# Mutating a minibinder against a CoA-binding domain

The binder covered a surface of loops and adjoining helices on a CoA-binding domain-containing protein from Erysipelotrichales. A proline, a tyrosine, a cysteine and several aliphatic residues formed a nonpolar patch there, bordered by lysines and acidic side chains.

Target sequence: MKSIDILRDFKNFAVLGATIDEEKYGFKIVQRLCEIGKTVYPISPKYEEVNSLKAYKSLLAIERPIDVVVFVINKKFASQYIAEMRELGIGFAWMQPGTYDDNLINDIQSLGITPIKDCVLIVSKEL

Starting binder, 80 residues: QAEFDFEEMEEFLSKKEEEEDVEEYFFMTAEIIFEDEDEKLIKELKKRAREILKEEFPKDYKKAIKLLIKIMRDALYESN

In silico complex, binder last:
């Protein structure tokens, strides 16, 4: 399934690595997904709110449908969220540049989750 | 433990048609990889990448991509 199809066809996106720092990609990605009309759940262990949206400390805390989880975090922090994705039955992990290695991708795939290796900011320009 | 896949990065960058998209991919990668370690390093990488893209991308796209890969690789090994 192509990256553009994921962005076009799904509505509910969680963003790992969300931040209030407008210079950081964790903010820019939340903002861009909002701009293209998505329902966005920022995930942050630090902030209560990002881009005027309630932020959550975990995927489990959201208690609403999640179609895609966007990874904007260092791979060393990824394992807990992949486990939550498995528990919640979330099928797509969008892996931003720099967020993965072969081992992480293999782990994601072994749990029946489809990794998408691309950049939201670049792909969304084509919508 | 697993090493960053520089061959995959080179392949991704080589498929981008616009200098701006190459730059954005590189910046995002640098920000994520070095996020908690060294903001000065991230700024230096971004500055060097802009110089490489300005000077080399119009003249020799393939060389520009290889130089970007080299500076990322060098920074990763020095930070470890």

The binder's second helix lay across target Tyr25, Pro97, Leu121 and Ile122, while its first helix met target Tyr100 and Lys117. All binding outcomes here came from computed assessments of predicted structures, with nothing measured.

## Mutant 1

With glycine in place of binder Tyr25, the modelled interface improved, giving a new running best. The tyrosine had rested against target Pro97, which glycine only grazed. The binder's N-terminal residues gained contacts with target Lys75, Gly98 and Asp101, although binder Glu8 lost its hydrogen bond to target Tyr100. Removing the ring may have let the binder settle differently.

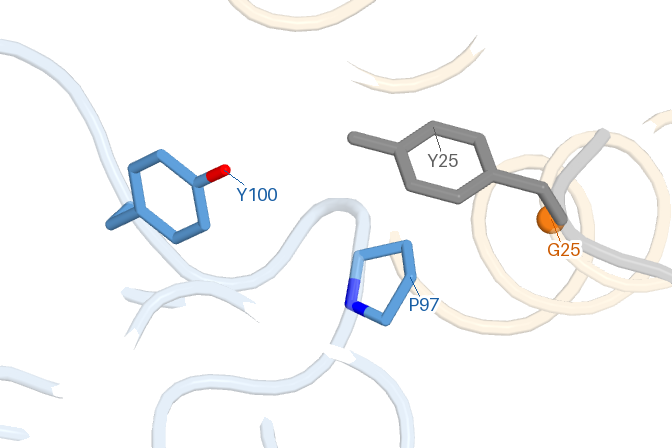
Glycine (new side chain, orange) in place of binder Tyr25 (old side chain, gray), with target Pro97 and Tyr100 in blue. Only one of the repeated predictions is pictured each time, with dashes for its possible hydrogen bonds; a bond that most other predictions lack is treated as absent in the text.

## Mutant 2

Methionine in place of binder Phe12 and leucine in place of Glu35 greatly reduced predicted binding. Phe12 had contacted target Pro97 and Asp118, while Glu35 had touched target Asn74 and formed a salt bridge with Lys76. The mutant could not be placed reliably, and either mutation could have been responsible.

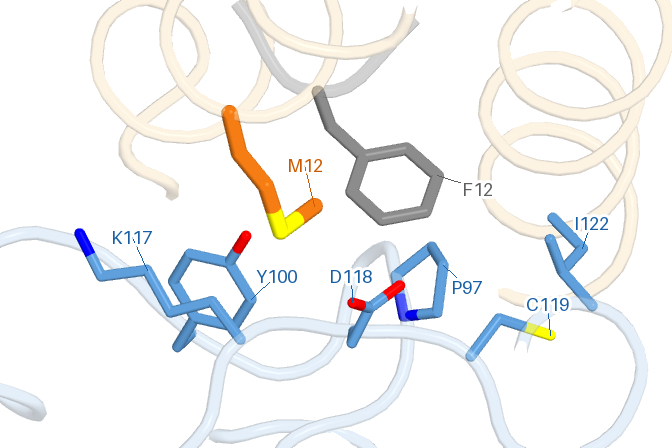
Methionine in place of binder Phe12, overlaid on the earlier pose, with target Pro97, Lys117 and Asp118.

## Mutant 3

Serine in place of binder Asp21 was predicted to impair binding. Serine still touched target Ile122 but lost the salt bridge to Lys125, suggesting that the negative charge mattered here.

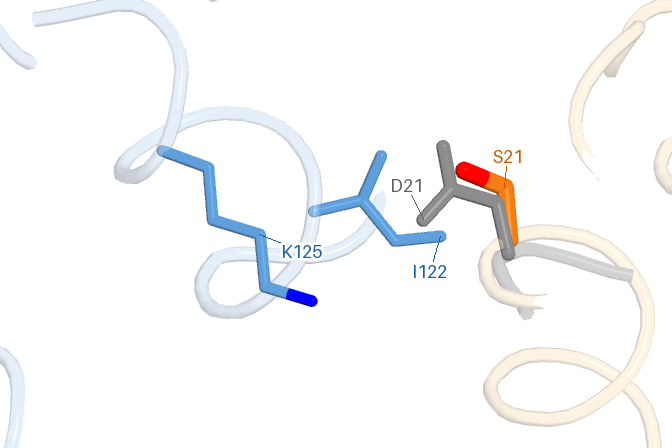
Serine in place of binder Asp21, with target Ile122 and Lys125.

## Mutant 4

With tyrosine in place of binder Glu20 and aspartate in place of Glu31, predicted affinity was much lower. Position 20 only brushed target Lys125 before and after. Asp31 still met target Tyr25 but lost glutamate's hydrogen bond to that residue's backbone and its contact with target Lys24. Being one carbon shorter, aspartate probably lacked the reach, though its effect was not isolated.

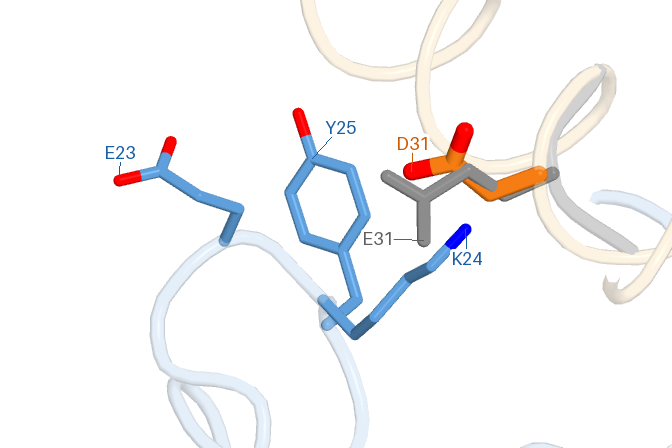
Aspartate in place of binder Glu31, with target Glu23, Lys24 and Tyr25.

## Mutant 5

Glutamate in place of binder Asp21 and arginine in place of Glu35 were predicted to be strongly deleterious. Despite keeping the charge, Glu21 lost the salt bridge to target Lys125 and approached the target's acidic Glu126. Arg35 gave up the contacts with target Asn74 and Lys76. Losing both charge pairs plausibly contributed.

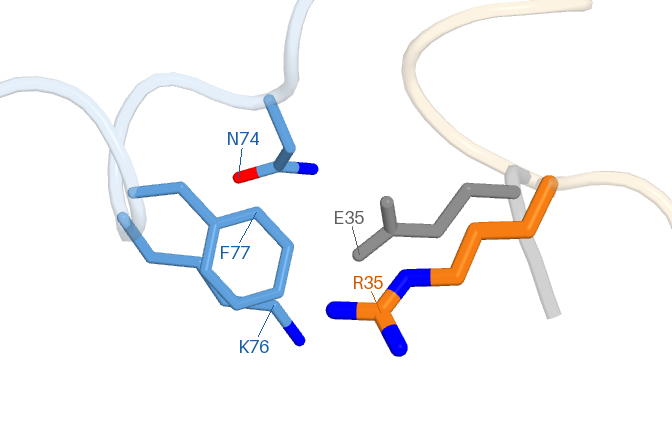
Arginine in place of binder Glu35, with target Asn74, Lys76 and Phe77.

## Mutant 6

Arginine in place of binder Glu18 and valine in place of Met28 improved predicted binding, and both joined Gly25 in the running best. Glu18, in a loop, had lacked a stable partner, whereas arginine formed a salt bridge with target Glu126, albeit near Lys125. Valine kept methionine's contacts with target Tyr25 and Pro97 but not those with Ile29, Gln96 and Cys119. The gain could have come from the new charge pair, the more compact side chain, or both.

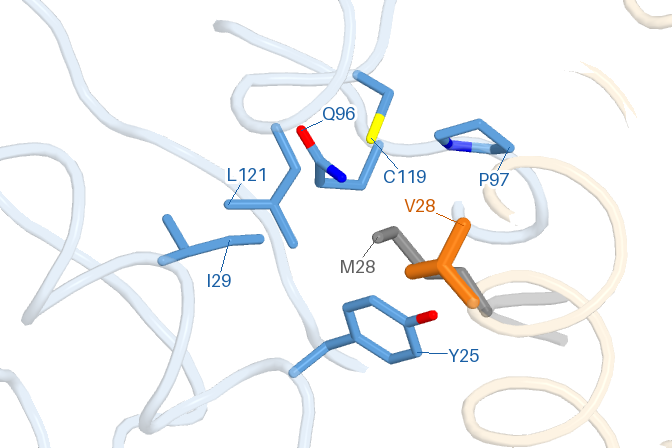
Valine in place of binder Met28, with target Tyr25, Ile29, Gln96, Pro97 and Cys119.

## Mutant 7

With glutamine in place of binder Glu8 and tyrosine in place of Arg18, the modelled interface deteriorated. Gln8 stayed against target Tyr100 but moved its hydrogen bond from that residue to Asp102. Tyr18 found no lasting partner, so the lost salt bridge to target Glu126 was one possible cause.

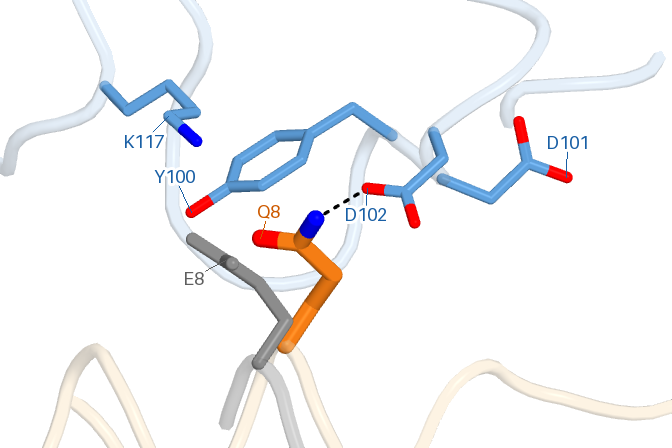
Glutamine in place of binder Glu8, with target Tyr100, Asp102 and Lys117.

## Mutant 8

Tyrosine in place of binder Asp21 and arginine in place of Glu24 were predicted to impair binding severely. Asp21 had paired with target Lys125, and Glu24 had hydrogen-bonded to target Tyr25 while lying against Leu121 and Ile122. No dependable binding mode emerged. Trading two acids for a ring and a positive charge may have suited this lysine-flanked patch poorly.

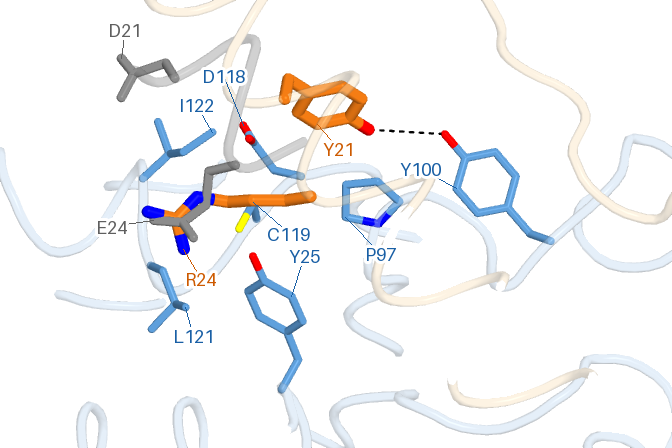
Arginine in place of binder Glu24 and tyrosine in place of Asp21, with target Tyr25, Leu121 and Ile122.

## Mutant 9

Methionine in place of binder Arg18 and threonine in place of Val28 lowered predicted affinity. The salt bridge to target Glu126 disappeared again. Threonine kept valine's contacts with target Tyr25 and Pro97 but brought a hydroxyl into largely nonpolar surroundings, which may have added a cost.

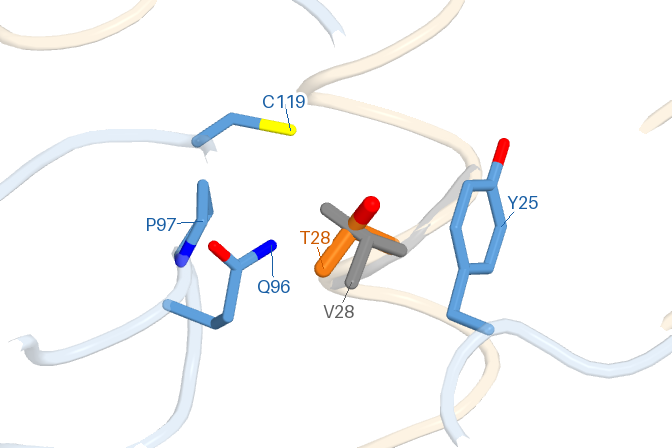
Threonine in place of binder Val28, with target Tyr25 and Pro97.

## Mutant 10

Methionine in place of binder Phe27 was predicted to be neutral and was not kept. Both side chains leaned on target Tyr25, suggesting that a flexible hydrophobic group could stand in for the ring.

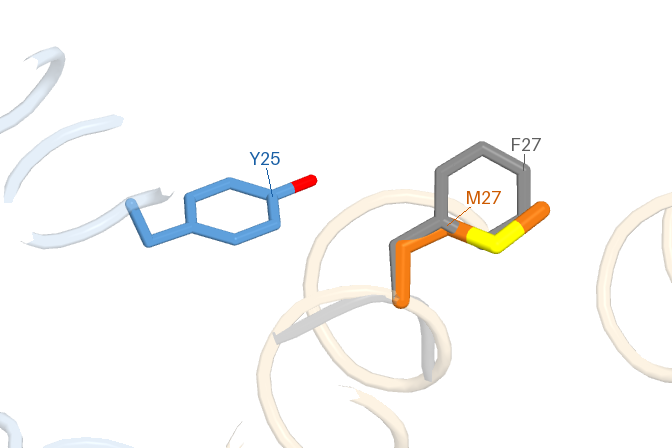
Methionine in place of binder Phe27, with target Tyr25.

## Mutant 11

With glycine in place of binder Phe27 and glutamate in place of Val28, predicted binding fell sharply. Both original residues had touched target Tyr25, and valine had also met Pro97. The mutant's placement was uncertain, but removing one hydrophobic side chain and charging its neighbour probably undermined the nonpolar centre of the interface.

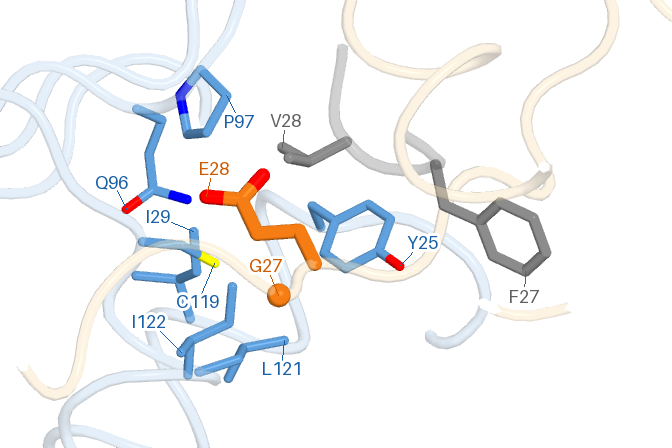
Glutamate in place of binder Val28 and glycine in place of Phe27, overlaid on the earlier pose, with target Tyr25 and Pro97.

## Mutant 12

Arginine in place of binder Glu3 left predicted binding essentially unchanged, and the running best stood. This N-terminal glutamate had only skimmed target Lys75, and arginine made no persistent contact, consistent with a peripheral position.

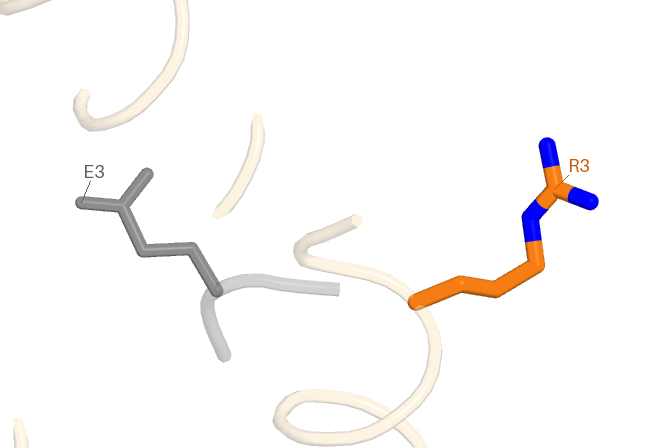
Arginine in place of binder Glu3, with the old binder overlaid on the new pose.

## Mutant 13

Isoleucine in place of binder Phe12 gave much lower predicted affinity. The ring had sat against target Pro97 and Asp118, and without it no convincing complex was obtained. Together with mutant 2, this suggested that the first helix needed a flat aromatic group here, and that hydrophobicity alone was insufficient.

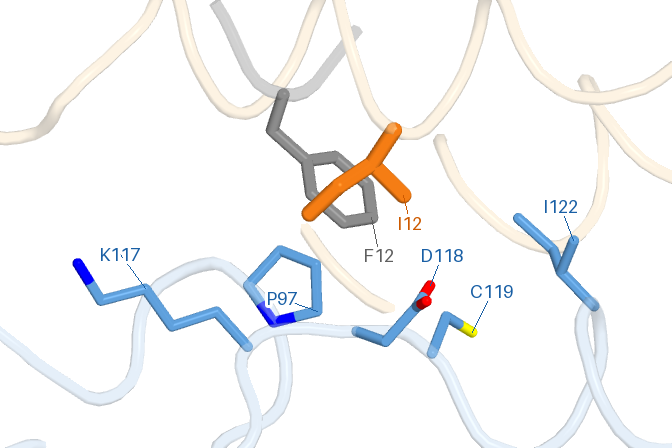
Isoleucine in place of binder Phe12, with target Pro97, Lys117 and Asp118.

## Mutant 14

With glutamine in place of both binder Asp21 and Glu35, the modelled interface deteriorated markedly. Gln21 retained contact with target Ile122 but could not form the salt bridge to Lys125. Glu35 was by now only loosely engaged, and Gln35 gained a hydrogen bond to the backbone of target Asn74. These contacts did not fully explain the size of the decline.

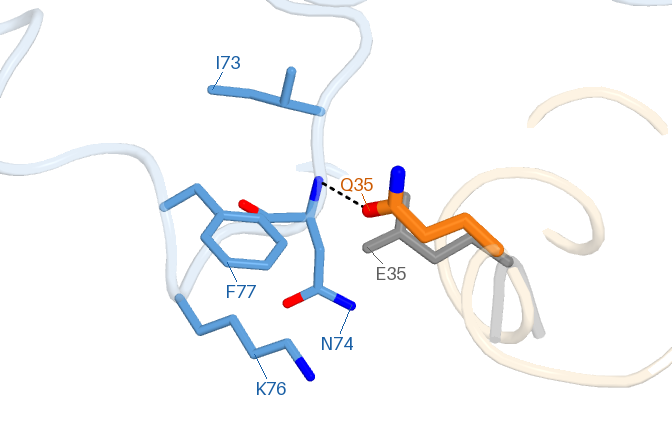
Glutamine in place of binder Glu35, with target Asn74, Lys76 and Phe77.

## Mutant 15

Leucine in place of binder Glu3 and glutamate in place of Lys16 were predicted to be deleterious. Position 3 stayed in marginal contact with target Lys75. At loop position 16, a salt bridge with target Asp118 became a close approach of like charges. That repulsion seemed the likelier cause, even though binder Lys15 took over the bridge and Glu16 reached target Ile122.

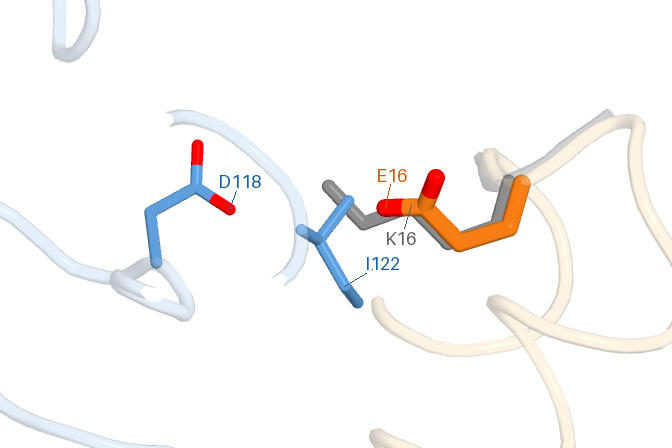
Glutamate in place of binder Lys16, with target Asp118 and Ile122.

## Mutant 16

Methionine in place of binder Asp21 and valine in place of Glu24 reduced predicted binding drastically. Neither side chain could reproduce the earlier salt bridge to target Lys125 or hydrogen bond to target Tyr25. The mutant had no trustworthy bound arrangement, and the two effects could not be separated.

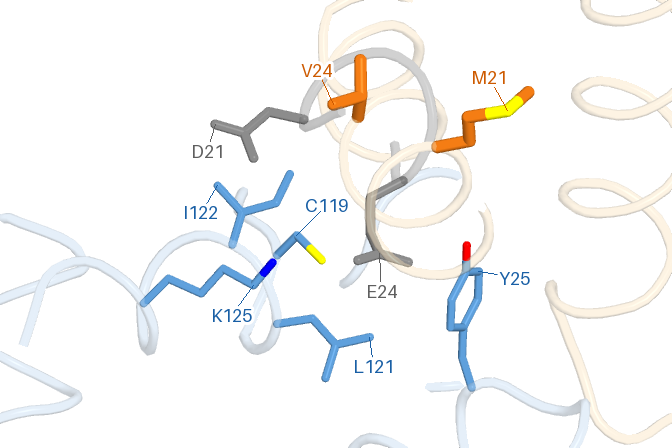
Valine in place of binder Glu24 and methionine in place of Asp21, with target Tyr25, Ile122 and Lys125.

## Mutant 17

With isoleucine in place of binder Glu24 and tryptophan in place of Gly25, predicted affinity was higher, and this became the running best. Ile24 gave up contact with target Tyr25, including the hydrogen bond, but offered a nonpolar partner to Leu121 and Ile122. Where glycine had hardly reached the target, tryptophan covered Pro97, Asp118, Cys119 and Ile122.

Nearby, binder Phe12 shifted from target Pro97 and Asp118 to Lys117, binder Thr29 met target Pro97, and binder Lys16 lost its bridge to target Asp118. Broader hydrophobic burial probably outweighed the lost polar contacts, although neither mutation was tested alone.

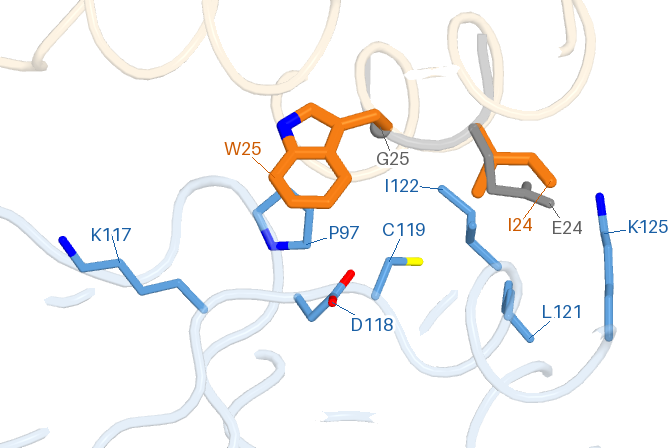
Isoleucine in place of binder Glu24 and tryptophan in place of Gly25, with target Pro97, Asp118, Cys119, Leu121 and Ile122.

## Mutant 18

Aspartate in place of binder Glu20 and alanine in place of Glu31 were predicted to impair binding greatly. In the running best, Glu20 formed a salt bridge with target Lys125, while Glu31 lay against target Lys24 and hydrogen-bonded to the backbone of target Tyr25. Alanine's side chain could not make that bond, and aspartate may have fallen short of the lysine, but no reliable complex was available to confirm this.

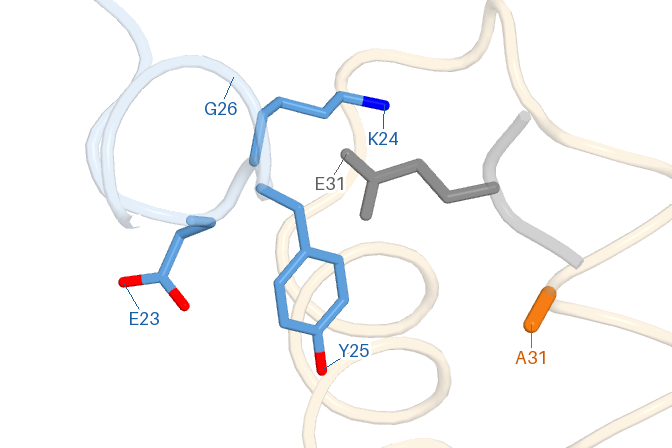
Alanine in place of binder Glu31, overlaid on the earlier pose, with target Lys24, Tyr25 and Gly26.

## The final design

Mutant 17 was the overall best: QAEFDFEEMEEFLSKKEREEDVEIWFFVTAEIIFEDEDEKLIKELKKRAREILKEEFPKDYKKAIKLLIKIMRDALYESN

It carried arginine in place of binder Glu18, isoleucine in place of Glu24, tryptophan in place of Tyr25 and valine in place of Met28. Its interface was modelled with confidence, and its predicted binding was far better than that of the starting design.

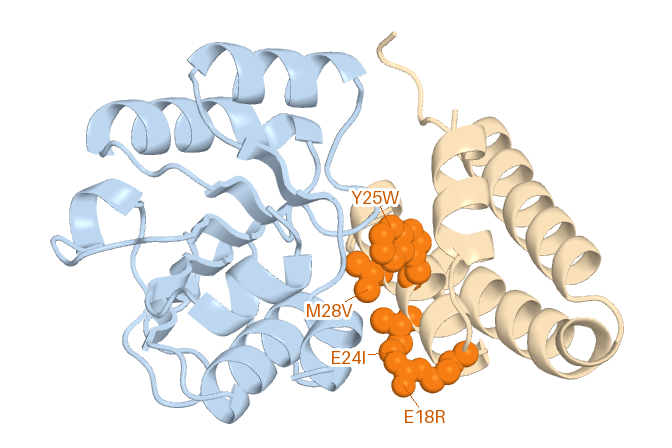
The final complex, with the target in pale blue, the binder in pale orange and side chains that differ from the start as orange spheres.

## What this target wants from a binder

The predictions favored a hydrophobic face on the second helix, with binder Ile24, Trp25, Phe27 and Val28 covering target Tyr25, Pro97, Cys119, Leu121 and Ile122. Binder position 27 also accepted methionine. At position 25, fit seemed to matter more than size, since glycine beat tyrosine before tryptophan succeeded alongside Ile24. On the first helix, the predictions favored keeping the aromatic Phe12.

Around that centre, they favored precisely placed charges: binder Asp21 facing target Lys125 and, on evidence from paired mutations only, binder Arg18 facing target Glu126 and binder Glu31 reaching the backbone of target Tyr25. Binder Glu35 was only ever changed along with Phe12 or Asp21, so its importance remained unresolved.

The clearest things to avoid were replacing binder Asp21 and removing the ring of Phe12. With less certainty, the predictions also disfavored shortening binder Glu31, putting a polar or charged side chain at position 28, and placing an acid at position 16 beside target Asp118.